# Nanobody variants against a nuclear transport factor 2 family protein

The target was a nuclear transport factor 2 family protein from Actinomycetes: MAETATEDTRQCARRYFEAWTTGDTATAGAALHPDFQFSAGDMQIDGRDAFLSAGAFPRDAVVTMVAEAYEGGVAFQMYDATLDGRTARIVEQLAVKDGLIVRSTFVTDMASFLALTGR

The starting nanobody, numbered sequentially along its chain, was: QVQLVESGGGLVQPGGSLRLSCAASGFTISDYPMGWFRQDPGKEREFVAALFPKGDAAAYADSVKGRFTISRDNAKNTLYLQMNNPKPEDTAVYYCARARDKDYNIFGLNFGYWGQGTQVTVSS

Modelled complex:
Amino acid sequence: MAETATEDTRQCARRYFEAWTTGDTATAGAALHPDFQFSAGDMQIDGRDAFLSAGAFPRDAVVTMVAEAYEGGVAFQMYDATLDGRTARIVEQLAVKDGLIVRSTFVTDMASFLALTGR
Amino acid sequence: QVQLVESGGGLVQPGGSLRLSCAASGFTISDYPMGWFRQDPGKEREFVAALFPKGDAAAYADSVKGRFTISRDNAKNTLYLQMNNPKPEDTAVYYCARARDKDYNIFGLNFGYWGQGTQVTVSS
């Protein structure tokens, strides 16, 4: 049960990562539960369609997985996003339920991330 | 040419309601991410809410979720913040903001145009 849930979570999270990092936003969106919740610092977006409409997936950055860990219905993906020689390291915690991602918590050093986006 | 003018601030009792307005000129409000921010004296400016170009996509700070609602009226080119059940902690100067660009991601969205602010004071 827990071993099967971990494998299902790993597959779901990896498919999501591959999809959004290669620009396949349709596949990435299909991995999200309709009630998907996203948070980054103070900001929270409720709903898959709201999240996708907000233009949430990064553009133009090269994204490289640094580390990943999976346990039960939870995934942690640590990755670097690089644009114009500047890099931000992100950790995204994903909660997976019934093969769909129900929550993402996005964690990064905001100063480094803002510098990456041309702030 | 881009202008944002807030109005509707004032004194409100806890548990009451207040609606802030932000009249926009020089651009079409539905084309850009729009936001509300607030600032206490001596503190950093704090995100409150954002509304994205699709109209139904909104983001909220955890501290206001379920109490505040961001919306817009495209015919009036005006952004709103409906503040229900305000608390003393919501006391601040509230600022309307527009994203610098239409092309954005939500993580590093740069709000580059700001109004003058409107004071909201929640008593007791």

All structures were modelled, and every effect on binding is a prediction rather than a measurement.

## 1. Y104F+G108F+L109R

These three CDR3 residues had no assignable contacts, since the starting nanobody could not be placed reliably on the target. The predicted verdict was an impaired binder. Its placement also remained uncertain, leaving the loss without a structural explanation.

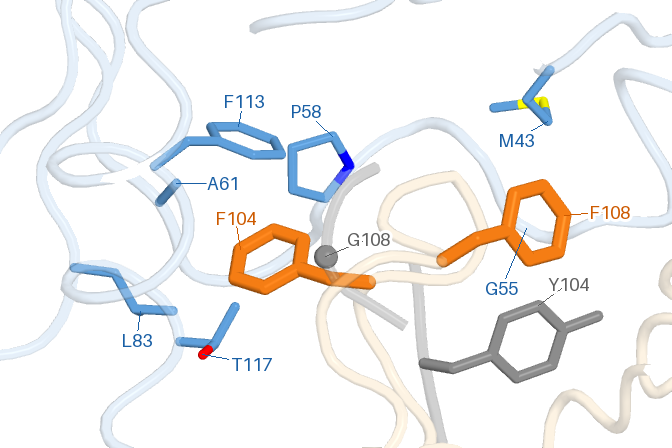
Y104F and G108F with target residues including M43, P58 and F113, with old side chains in gray, new ones in orange and the target in blue. Each close-up shows one of several predicted models, with close polar atoms joined by dashes; the text goes by what most predictions agree on, which may be fewer bonds.

## 2. D103N+N105R+F111E

Again in CDR3, three residues with no known partners were replaced. The mutations were expected to lower affinity. No dependable binding mode emerged to show which charge change mattered, and the starting sequence was kept.

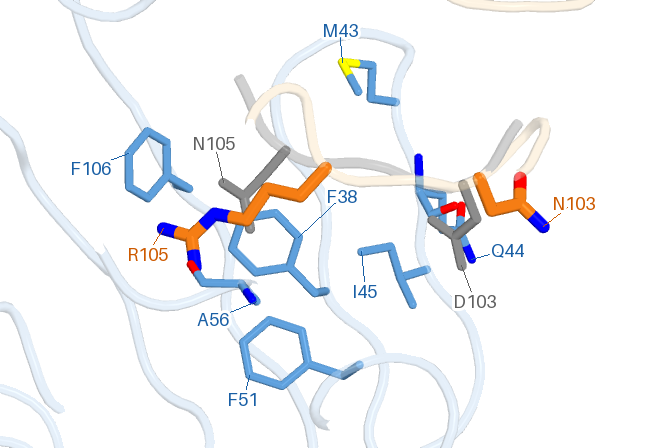
N105R and D103N near target F38, I45 and F51, with the old binder overlaid on the new pose.

## 3. Y104F

This mutation alone removed the hydroxyl from Y104, whose contacts were unknown. Predicted affinity stood above that of the starting design, and the variant became the parent sequence. The nanobody now had a defined position, although F104 only grazed target G55, too little to explain the gain. Variant 1 had therefore presumably suffered from G108F, L109R or both.

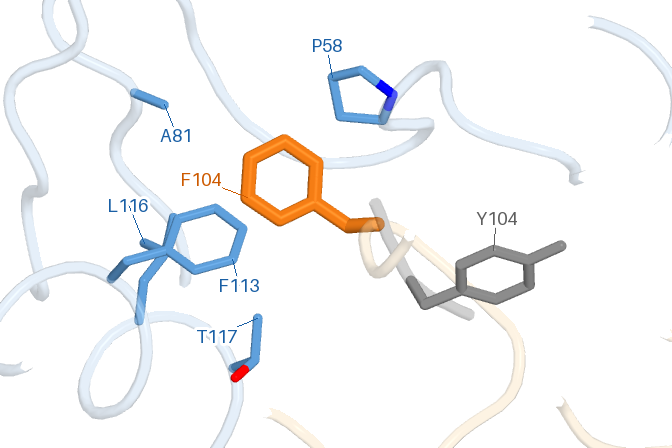
Y104F near target P58, A81 and F113, with the old binder overlaid on the new pose.

## 4. A59G+G108D+L109S

In CDR2, A59 rested against target M43. In CDR3, G108 brushed that methionine, while L109 lay against target M110 and L114. The mutations made predicted binding weaker, and the binding mode became uncertain. Stripping nonpolar groups and adding a charge beside hydrophobic partners may have been responsible.

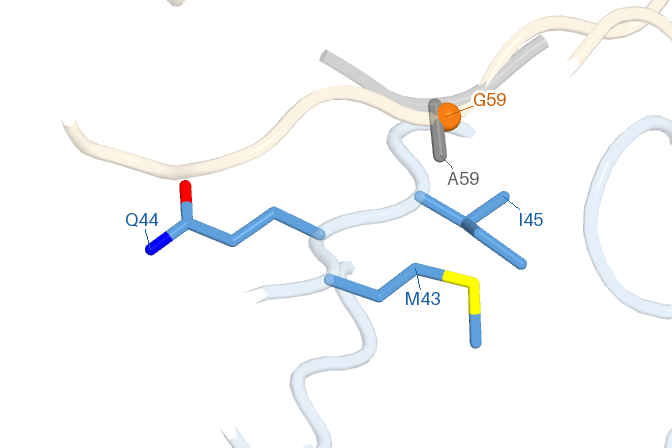
A59G with target M43, Q44 and I45.

## 5. R100Q

R100, in CDR3, had no persistent contact with the target. Its replacement left modelled binding essentially as it was, and was not retained. Glutamine also found no partner, suggesting that the positive charge contributed little.

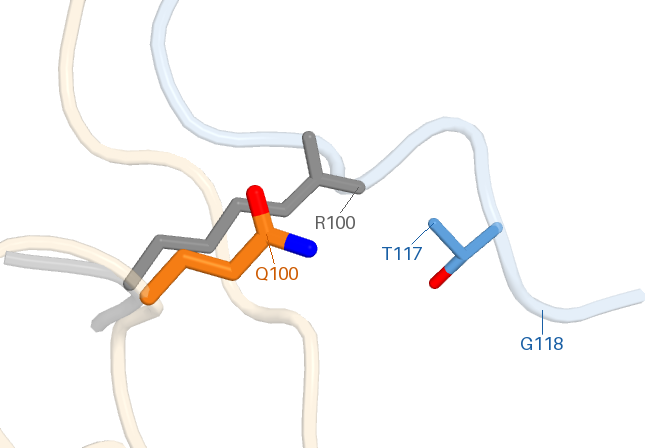
R100Q with target T117 and G118.

## 6. K54N+D101G+L109I

K54 in CDR2 skimmed target S53, D101 in CDR3 had no regular partner, and L109 contacted target M110 and L114. The variant was predicted to be a poorer binder. It could not be positioned reliably, so the cost could not be traced to any one mutation.

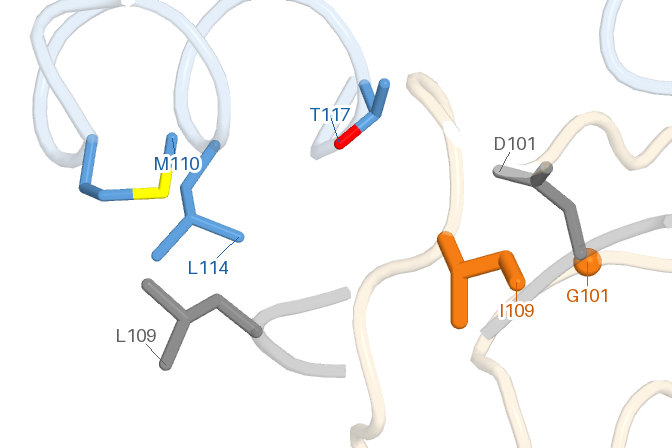
L109I and D101G near target M110, L114 and T117, with the variant overlaid on the earlier pose.

## 7. I106L+F107W+G108T

In CDR3, I106 lay against target F38 and A56, F107 met target A40, M110 and F113, and G108 brushed target M43. The mutations were expected to raise affinity greatly, and all three entered the parent sequence.

L106 nestled against target I45, F51 and A54 and formed a main-chain hydrogen bond with target G55. W107 was surrounded by target W20, F57, P58, A81, I90, F106, F113 and L116, and hydrogen-bonded to the backbone of target A56. T108 only lightly met target L83 and T117. Elsewhere, binder N105 reached target G55, while framework D62 gained a main-chain hydrogen bond with target D42 and contact with target Q44.

Tryptophan offers both a broad nonpolar surface and a hydrogen-bond donor, which plausibly suited this hydrophobic pocket, although its contribution was not isolated.

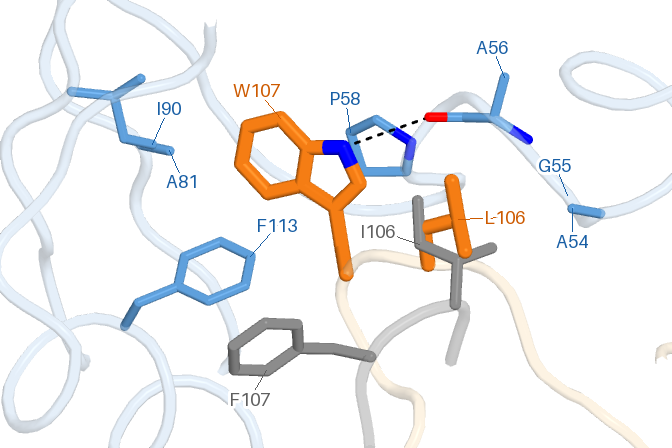
F107W and I106L near target A56, P58, I90 and F113, with the old binder overlaid on the new pose.

## 8. K54Y+D103G+L106Y

K54 skimmed target S53, D103 formed a salt bridge with target R59, and L106 sat against target I45, F51 and A54 while bonding to target G55. Predicted affinity fell far below that of the parent sequence, and no reliable pose remained. Tyrosine may have been too bulky for the leucine's site, but either accompanying mutation could also have been costly.

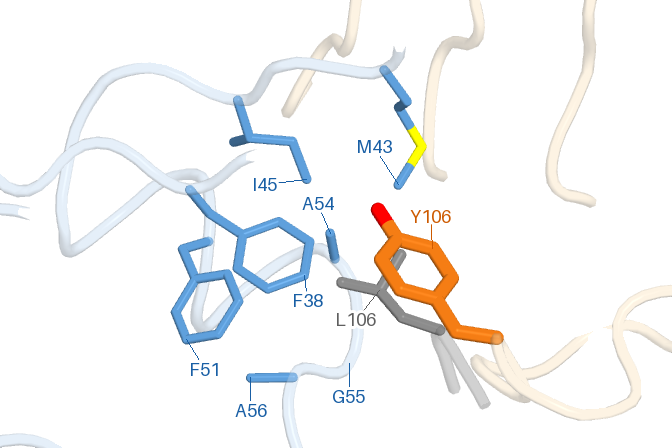
L106Y among target F38, I45 and F51, with the variant overlaid on the earlier pose.

## 9. N105F+L106I+W107F

This variant replaced N105, which touched target G55, and returned the two pocket residues, L106 and W107, to their original identities. Modelled binding became much weaker.

F105 met target P58, I106 contacted target F38, A54 and A56, and F107 reached only target F38, F106 and F113. The hydrogen bonds to target G55 and A56 disappeared. New contacts from binder A57 to target S53 and A54, and from binder D103 to target R59, did not compensate. Poorer pocket filling was a likely cause, though N105F may have contributed.

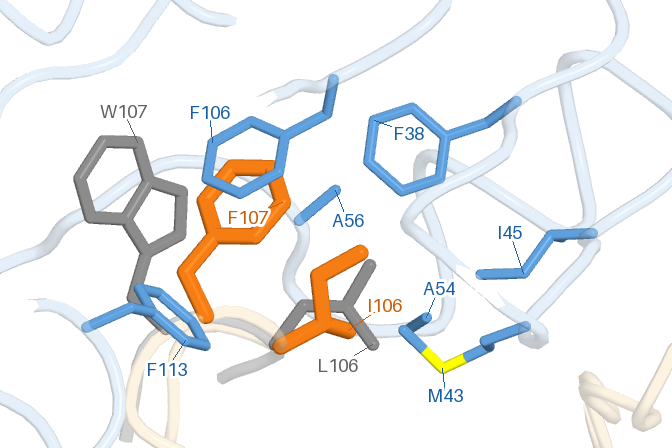
W107F and L106I with target F38, A56, F106 and F113.

## 10. F52D+D103E+F104A

F52 in CDR2 covered target A54, while D103 and the backbone of F104 both engaged target R59. The mutations greatly weakened predicted binding and left the placement unresolved. Glutamate preserved the charge at 103, but aspartate at 52 put a carboxylate against a nonpolar patch, one possible source of the loss.

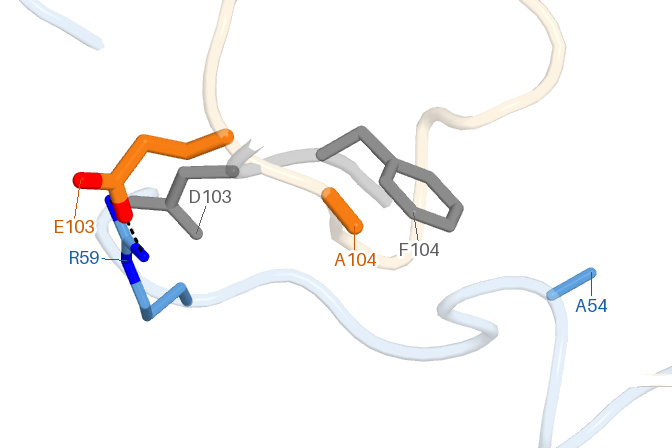
F104A and D103E with target A54 and R59.

## 11. F52E+K54H+D103Y

The original residues contacted target A54, S53 and R59, respectively. The prediction was a severely impaired binder, again without a dependable pose. A second failure with an acid at 52 was consistent with a nonpolar preference there, although both variants also altered D103.

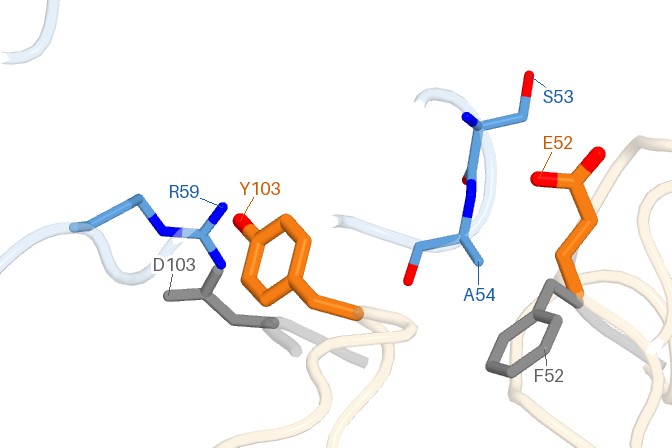
D103Y and F52E near target S53, A54 and R59, with the variant overlaid on the earlier pose.

## 12. A58P

A58, in CDR2, lightly touched target Q44 and I45. Proline was expected to lower affinity. It kept those faint contacts, but framework K65 no longer lay against target Q44. The constrained proline backbone may have shifted the segment running along this target strand.

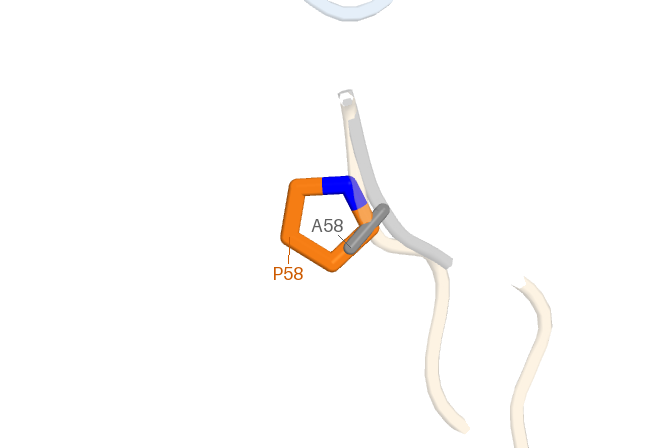
A58P, with no target residue close enough to be drawn.

## 13. K54F

Here K54, with its marginal contact to target S53, was changed alone. Computed affinity stood far below that of the parent sequence. Phenylalanine made the same slight contact, so the interface offered no clear explanation.

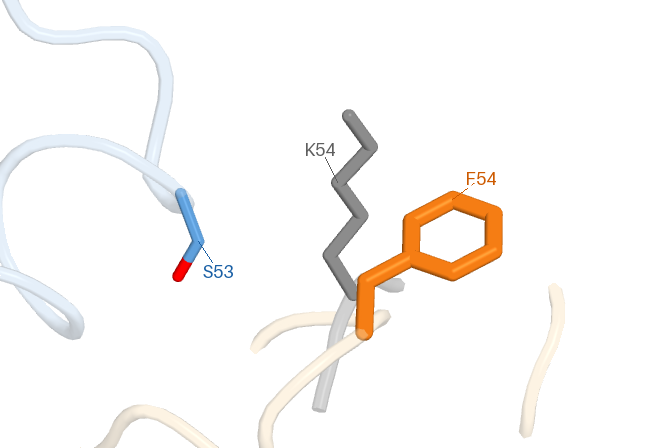
K54F beside target S53.

## 14. F104S

F104 hydrogen-bonded to target R59 through its backbone. Serine made predicted binding stronger and was carried forward. S104 had no lasting contact itself, but binder D103 exchanged its salt bridge with target R59 for a backbone hydrogen bond, and binder N105 gained a hydrogen bond to the backbone of target F57. A small side chain may have let CDR3 settle more favorably, and the salt bridge appeared dispensable.

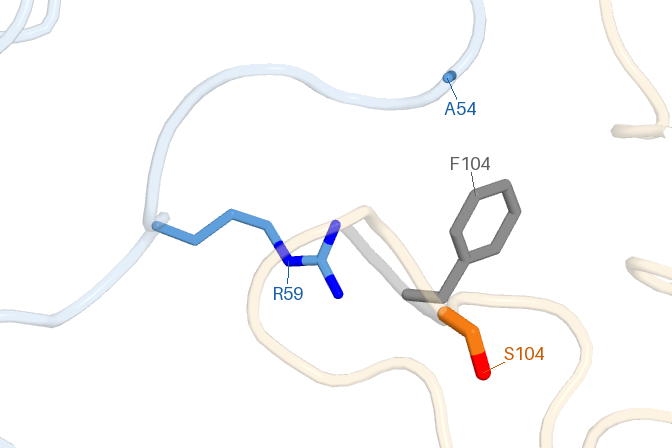
F104S with target A54 and R59.

## 15. D101E

D101 made no sustained contact with the target. Lengthening it left predicted binding about the same, and the parent sequence was kept. E101 likewise had no partner. Framework E46 no longer lay close to the like-charged target D42, without evident benefit.

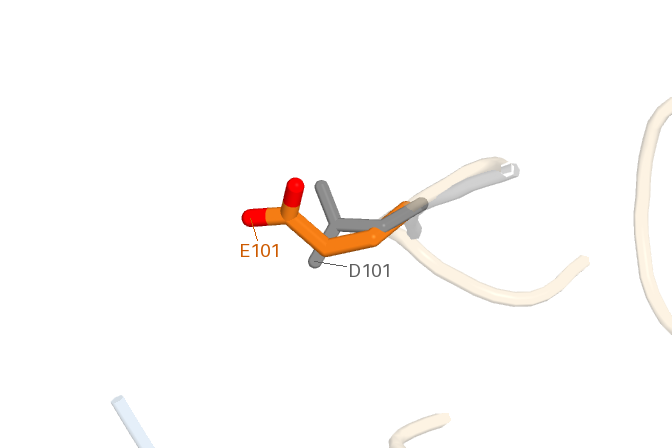
D101E, with no target residue close enough to be drawn.

## 16. G55Y

Binder G55, in CDR2, just reached target S53. The verdict predicted for tyrosine was a much poorer binder. Its ring lay against target D49, A50 and S53, but binder K54 lost its packing on target S53 and binder N105 lost its bond to target F57. The added bulk probably displaced the loops at a cost exceeding the value of the new contacts.

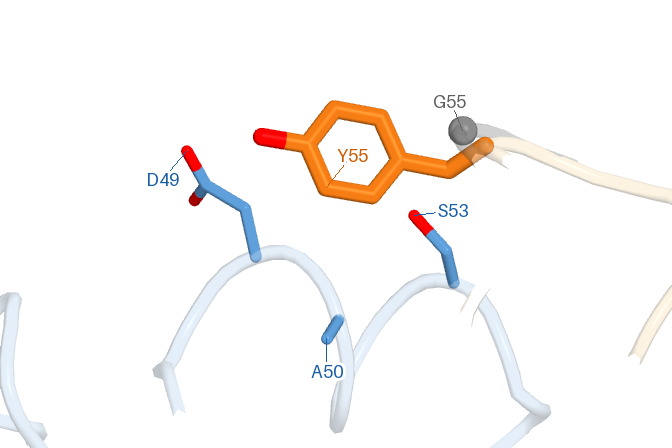
G55Y with target D49, A50 and S53.

## Best design and target preferences

Variant 14, carrying Y104S+I106L+F107W+G108T, was the best overall, with a confidently modelled interface and far stronger predicted binding than the starting nanobody.

Its sequence was: QVQLVESGGGLVQPGGSLRLSCAASGFTISDYPMGWFRQDPGKEREFVAALFPKGDAAAYADSVKGRFTISRDNAKNTLYLQMNNPKPEDTAVYYCARARDKDSNLWTLNFGYWGQGTQVTVSS

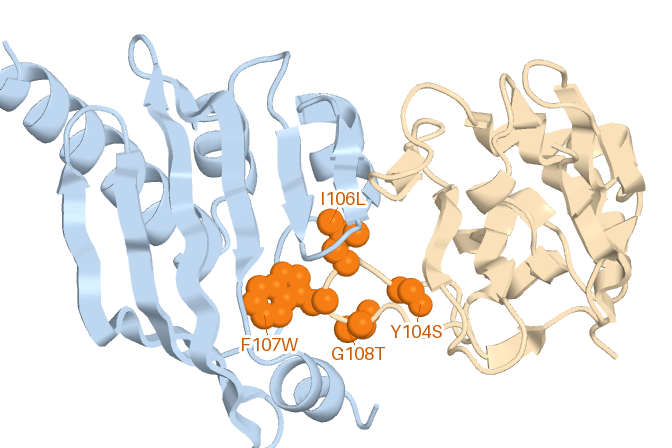
The final complex, with the target in pale blue, the binder in pale orange and the side chains that differ from the start as orange spheres.

The predictions favored a hydrophobic anchor in CDR3: leucine at 106 against target I45, F51 and A54, and tryptophan at 107 in the pocket lined by target F57, P58, I90, F106 and F113. Both also hydrogen-bonded to the target backbone. They were adopted together with T108, which rested on target T117, so their individual shares remained unknown. Small, polar serine was preferred to an aromatic residue at 104, alongside N105 bonding to target F57.

The framework supplied a second contact region, unchanged throughout. Binder Y60 and D62 paired with the backbone of target Q44 and D42, K65 formed a salt bridge with target D46, and F47 joined A59 of CDR2 against target M43.

In CDR2, the predictions favored keeping lysine at 54, glycine at 55, alanine at 58 and, less certainly, phenylalanine at 52. Positions 100 and 101 tolerated the single mutations tested but gained nothing. The changes to avoid were aromatic bulk at 54 or 55, proline at 58 and, on the evidence of combined mutations only, acids at 52 or loss of the leucine–tryptophan pair.